Q: The target is a LuxR family two-component transcriptional regulator from Leptolyngbya: MRKALIIAADAALGSALTNWLALDEFETIVAWDSFIGLRLAQDHQPDLILCDVSMPELDGFGILDELQINPAEKKPWIVLIGQSDDASRAFAAGANGFLFKSTALSNVLRSMQSYTCKIQQDSEPK

The starting design is an 88-residue minibinder: SNVFFILLKLYIFLQKVLSEEEFEEILDDLDEIMDLALEGNIEEVYEKMKELFKEQAKKHPEVFKEFEGEREEILEELKEIVEEVKNQ

Co-folded model of the target and the binder:
């Protein structure tokens, strides 16, 4: 089973991404603190890290730097989530991908609400 | 299967190669692709994604040629899922 780590202080973003990835058999862990997120990256060896740039104390670029200085044994796909003017910097800093927070959040939340409804309908017992 | 993870890769790819304004112009197409995936219409997801890449490559030929390998990888991953579903 593939593992994902979501590092986000925004609960709506964290929940939406968790629901999206759970549908594809991802085991998902959410960290709302940057330093907890770095520890979980080492302890759980995720295949995918989705990290919000707007983290308190140590922002997503700082988290990205730390992950590259102290790499996990398995190299994750690292995706930063932020504003459009962060994208060029994210790729230059070594991120594997970037998502616009405002646009992606709106589309992801809308789609996840629809999918959640479908799962509940299919999973109801007689 | 990996359909929704492939859609995440699609968003990542498009936001890498398009400006925010250009990405916003295709949000309706992306919503349609997501809706098809949620309906389980995976073959239609694949065809719609191919159509989107073809149209965007015509509008942005240099950047889409530069990243041809990445978009072909996304399409190939999805094609494998389509073939897997057909063989069930």

How does it sit?

A: All structures and outcomes here are computed, not measured. Binder helix 1 lays F4, F5, L8, Y11 and I12 across a largely hydrophobic surface that includes target W20, F26, V79 and L99. Helix 2 runs from target S84 and F100 toward Y115.

Q: Binder F4 rests against target W20, L23 and D24, with backbone hydrogen bonds to W20 and D24. Would F4L be preferred over the starting design?

A: No, the start is predicted to bind far better and remains the working design. The variant has no reliable pose; leucine may be too small to replace the ring.

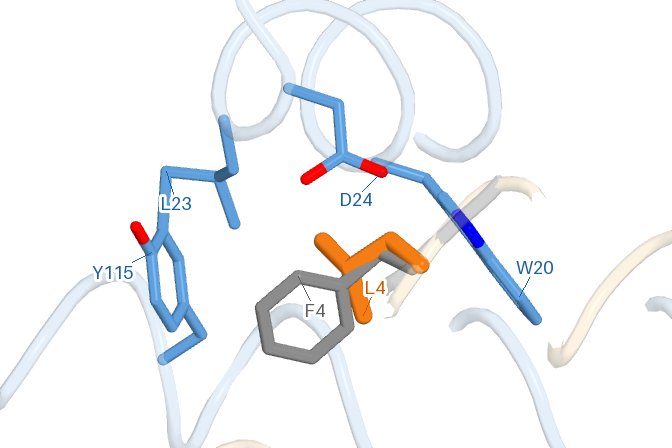
F4L overlaid on the earlier pose near target W20, L23 and D24, with the old side chain gray, the new one orange and target residues blue. These views use one predicted model apiece and draw its polar contacts as dashes; the discussion ignores those that don't recur across predictions.

Q: Binder L8 touches target W20 and L99. With L8Q, is binding tightened or loosened?

A: Greatly loosened, by the prediction. No convincing pose emerges, probably because a polar amide suits this greasy patch poorly.

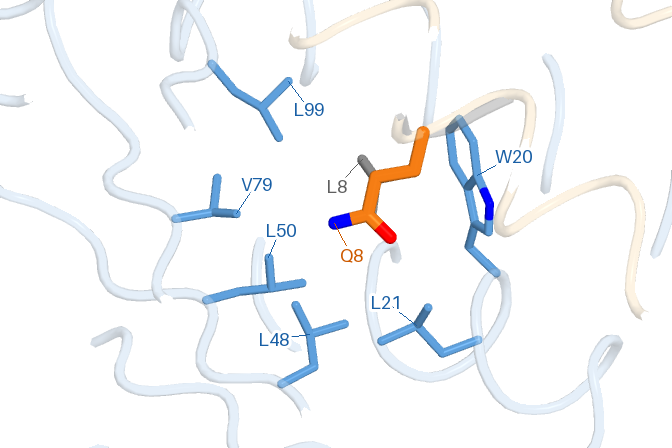
L8Q overlaid on the earlier pose near target W20, L50 and L99.

Q: Binder Y11 leans on target W20, while binder Q15 touches target L99 and F100 and hydrogen-bonds to the F100 backbone. Do Y11D and Q15L together leave binding unchanged?

A: No, predicted binding falls steeply, with no dependable pose. A charge beside tryptophan or the loss of the amide could be responsible.

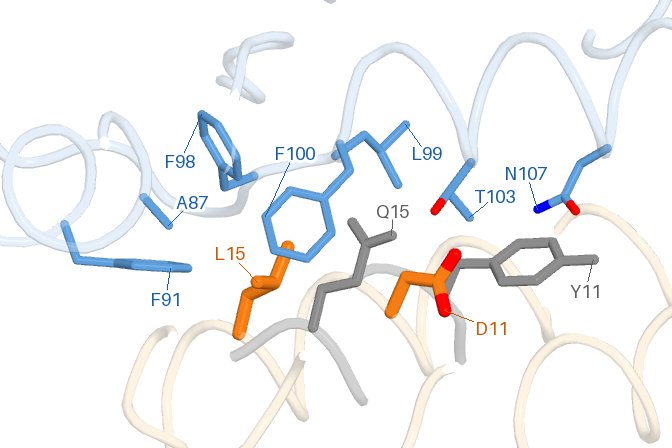
Y11D and Q15L with target L99, F100 and N107.

Q: Does Y11M alone, at that contact with target W20, improve or worsen binding?

A: It improves predicted binding and joins the working design. Methionine keeps target W20 and adds L105 and V108, suggesting that a flexible nonpolar chain fits better. Elsewhere, binder D31 loses its salt bridge to target R110.

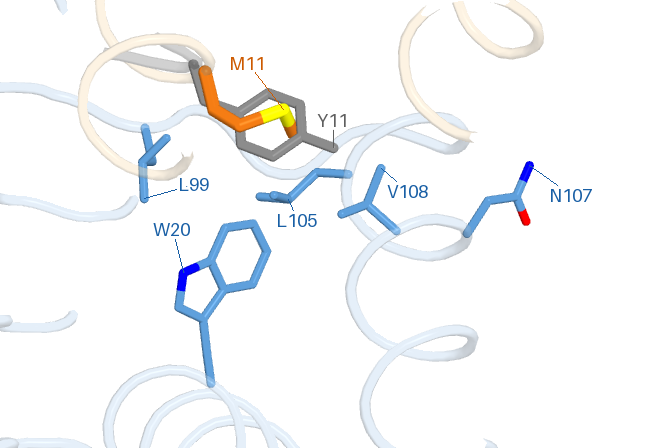
Y11M with target W20, L105 and V108.

Q: Binder L27 now touches target A104 and N107; A57, in binder helix 3, has no lasting contact. Would L27F with A57S be preferred?

A: Yes, it is predicted to bind better, and both mutations carry forward. F27 additionally reaches target V108, though binder M11 loses target L105. The larger ring plausibly helps, but this trial doesn't isolate it.

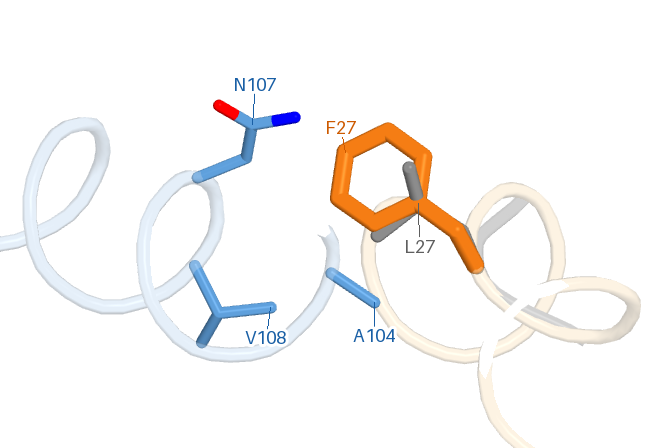
L27F with target A104, N107 and V108.

Q: Binder S1 grazes target D24, binder L8 touches target W20 and L50, and binder E24 hydrogen-bonds to target S102 and the T103 and A104 backbone. Do S1R, L8D and E24Q tighten or loosen binding?

A: They loosen it sharply in the model, leaving no trustworthy pose. Burying a charge at position 8 is a likely cause, echoing L8Q, though the others may contribute.

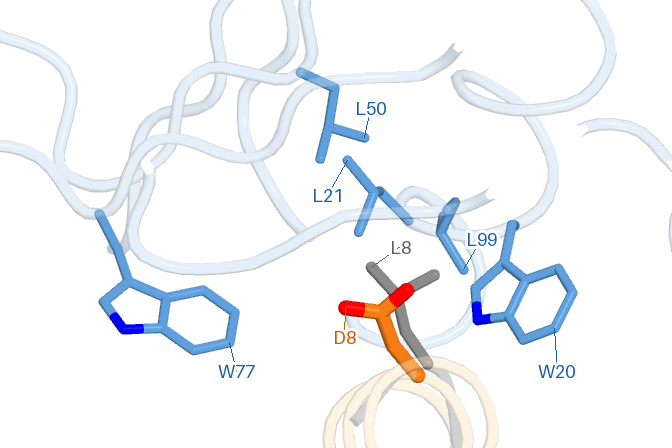
L8D overlaid on the earlier pose near target W20, L50 and L99.

Q: Binder M11 meets target W20, binder I12 nestles among target W77, V79, G97 and L99, and binder D31 brushes target S111. Do M11F, I12N and D31S leave binding unchanged?

A: No, computed binding drops greatly. F11 adds target L99 and L105, and S31 stays marginal. N12 trades its packing for a hydrogen bond to the target F98 backbone, probably a poor exchange, although the effects can't be separated.

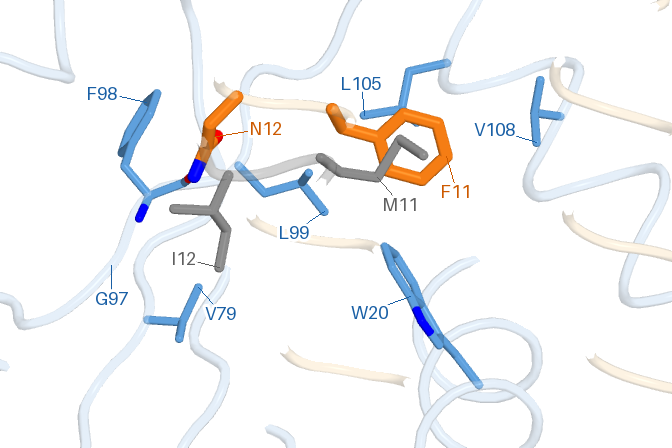
I12N and M11F with target W20, V79, F98 and L99.

Q: Binder N2 skims target R2 and D24. With binder I12 and D31 placed as before, do N2V, I12V and D31A improve or worsen binding?

A: They worsen predicted binding. V2 settles against target R2, A31 has no steady contact, and V12 loses target V79. Valine may underfill that pocket.

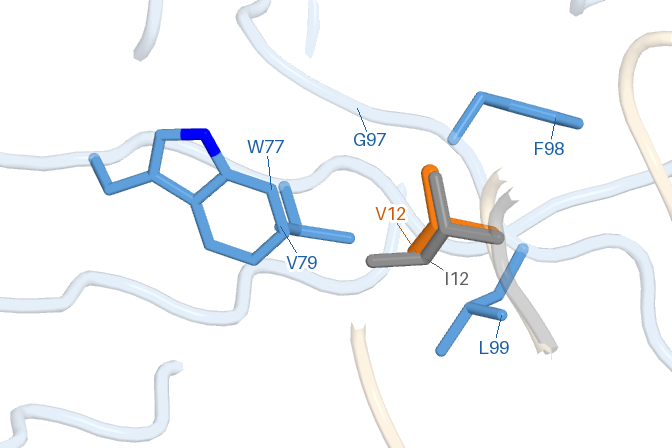
I12V with target W77, V79 and L99.

Q: Binder N2 still skims the target, E24 bonds to target residues 102 to 104, and binder E39 has no stable contact. Would N2G, E24D and E39N be preferred?

A: Yes, modelled binding is better, and all three enter the working design. Binder D24 keeps hydrogen bonds to target S102 and the A104 backbone but releases T103, and binder E20 gains contact with target S102. G2 and N39 only graze the target. These contacts don't clearly explain the gain.

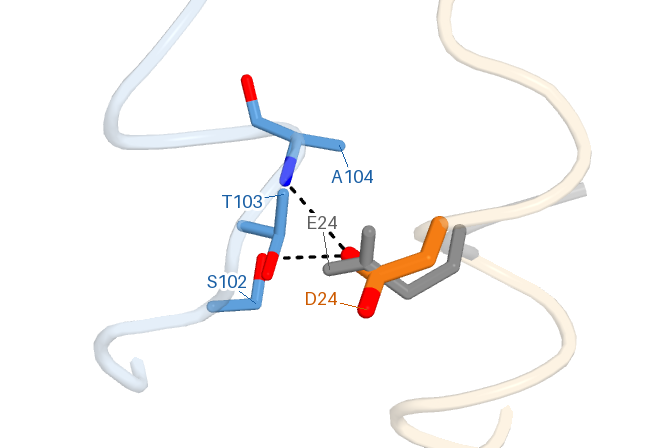
E24D with target S102, T103 and A104.

Q: Binder F5 lies against target R2, F26, L48 and W77, while binder Q15 and D24 hold their hydrogen bonds. With F5I, Q15S and D24E, is binding tightened or loosened?

A: Loosened, according to the prediction. Of those four neighbours, I5 keeps only F26. S15 preserves glutamine's contacts, and E24 regains target T103. Losing the ring's reach may be the main cost.

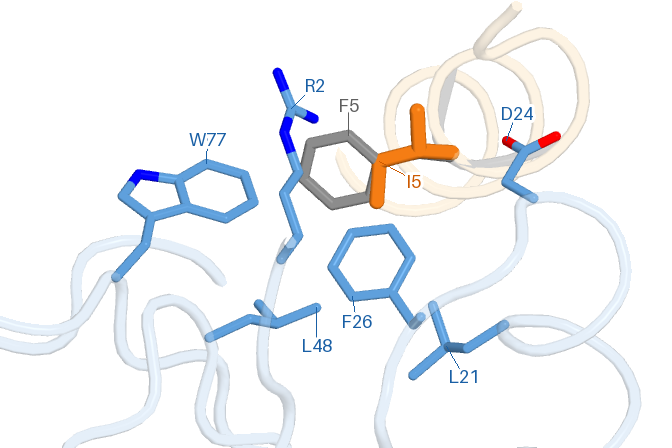
F5I with target R2, F26, L48 and W77.

Q: Binder L8 touches target W20 and L50, binder Q15 meets target L99 and F100, and binder F27 covers target A104, N107 and V108. Do L8G, Q15N and F27Y leave binding unchanged?

A: No, predicted binding goes far down. G8 scarcely reaches target W20, N15 keeps the hydrogen bond but loses target L99, and Y27 retains its neighbours. Glycine probably leaves a cavity and may weaken the helix.

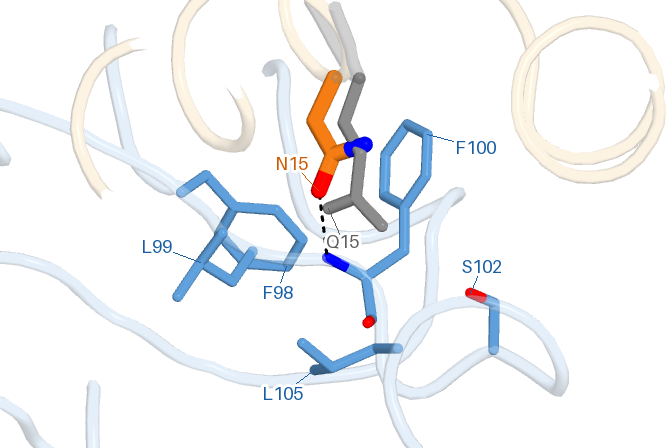
Q15N with target L99, F100 and S102.

Q: Binder F4 has backbone hydrogen bonds to target W20 and D24, while binder S1 and N39 brush target D24 and Y115, respectively. Do S1N, F4I and N39M improve or worsen binding?

A: They worsen it greatly in the model. N1 and M39 remain peripheral. I4 gains packing against target W20 and M112 but loses the backbone bond to W20, so its branched shape may seat the helix differently.

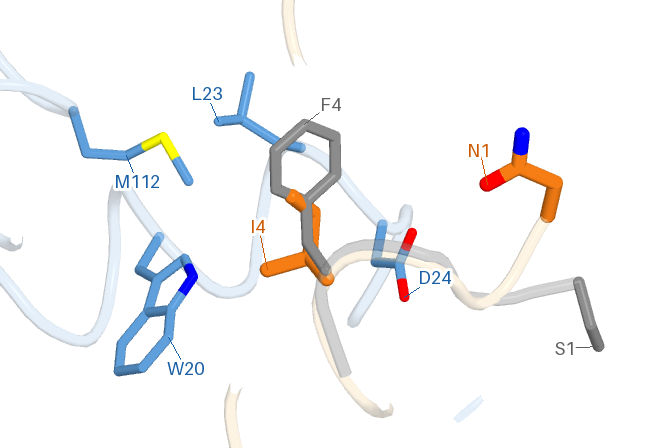
F4I and S1N with target W20, D24 and M112.

Q: Binder D31 only grazes target S111. Would D31V be preferred?

A: No, the working design is expected to bind better. V31 just brushes target V108, while binder L8, E20 and D24 each lose some packing. Valine, a poor helix former, may subtly disturb the fit.

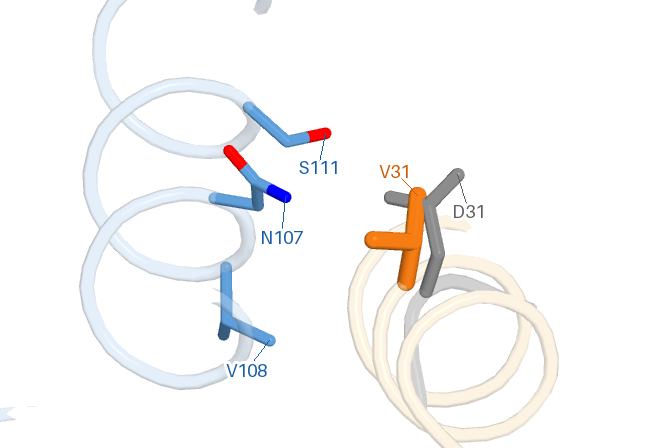
D31V with target N107, V108 and S111.

Q: Binder F5 spans target R2, F26, L48 and W77, and binder D24 and F27 both meet target A104. With F5I, D24Y and F27Y, is binding tightened or loosened?

A: Much loosened, as modelled, and the pose shifts. I5 again packs only against target F26, Y24 loses aspartate's hydrogen bonds, and Y27 moves to target S84, F100 and K101. The bulkier tyrosines may displace helix 2.

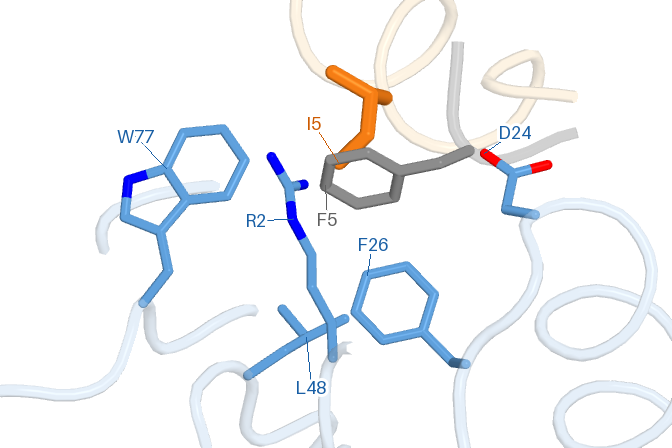
F5I with target F26, L48 and W77.

Q: Binder F4, Q15 and D24 hydrogen-bond around target W20, F100 and S102, respectively. Do F4T, Q15L and D24K leave binding unchanged?

A: No, predicted binding plunges, and no credible pose remains. Disturbing three anchoring sites together is probably too much.

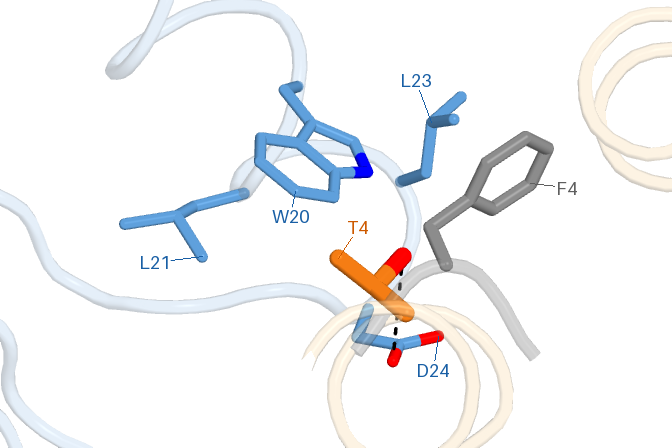
F4T with target W20, L23 and D24.

Q: Binder Q15 touches target L99 and F100 and bonds to the latter's backbone. Does Q15I alone improve or worsen binding?

A: It severely worsens predicted binding. I15 makes no lasting contact, the pose moves, and binder E20 loses its hydrogen bond to target S84. Isoleucine's side chain cannot hydrogen-bond, which suggests that the link to target F100 helps position the binder.

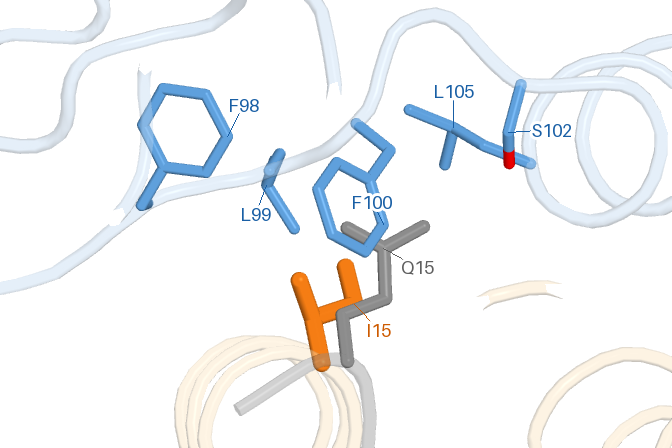
Q15I with target F98, L99 and F100.

Q: Which design comes out best overall?

A: The one carrying N2G, Y11M, E24D, L27F, E39N and A57S, predicted to bind far better than the start: SGVFFILLKLMIFLQKVLSEEEFDEIFDDLDEIMDLALNGNIEEVYEKMKELFKEQSKKHPEVFKEFEGEREEILEELKEIVEEVKNQ

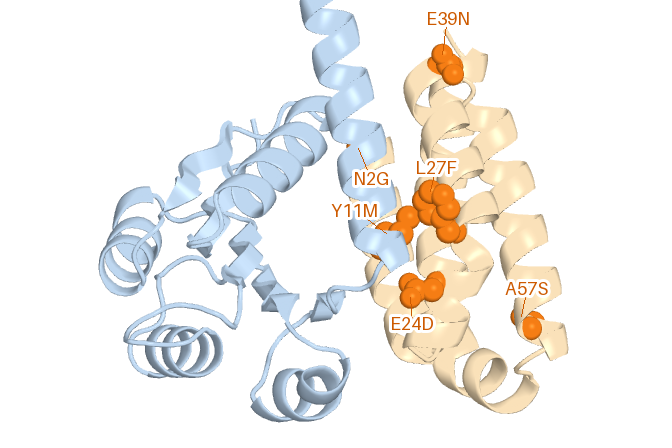
The final complex, with the target pale blue, the binder pale orange and side chains that differ from the start as orange spheres.

Q: What does this target want from a binder?

A: The predictions favor a closely fitted hydrophobic face on helix 1, with F4, F5, L8, M11 and I12 covering the surface around target W20, F26 and L99. Single mutations support phenylalanine at 4, leucine at 8 and methionine at 11; the evidence for 5 and 12 comes from combined changes.

Beside that face, they favor a hydrogen-bonding side chain such as Q15 for the target F100 backbone. Less certainly, they favor binder D24 near target S102 and binder F27 over target A104 and V108.

They disfavor shrinking positions 4, 5, 8 and 12 or making them polar, and putting a nonpolar residue at 15. Extra hydrophobicity is no automatic gain at the edge either, where aspartate at 31 is predicted to outperform valine.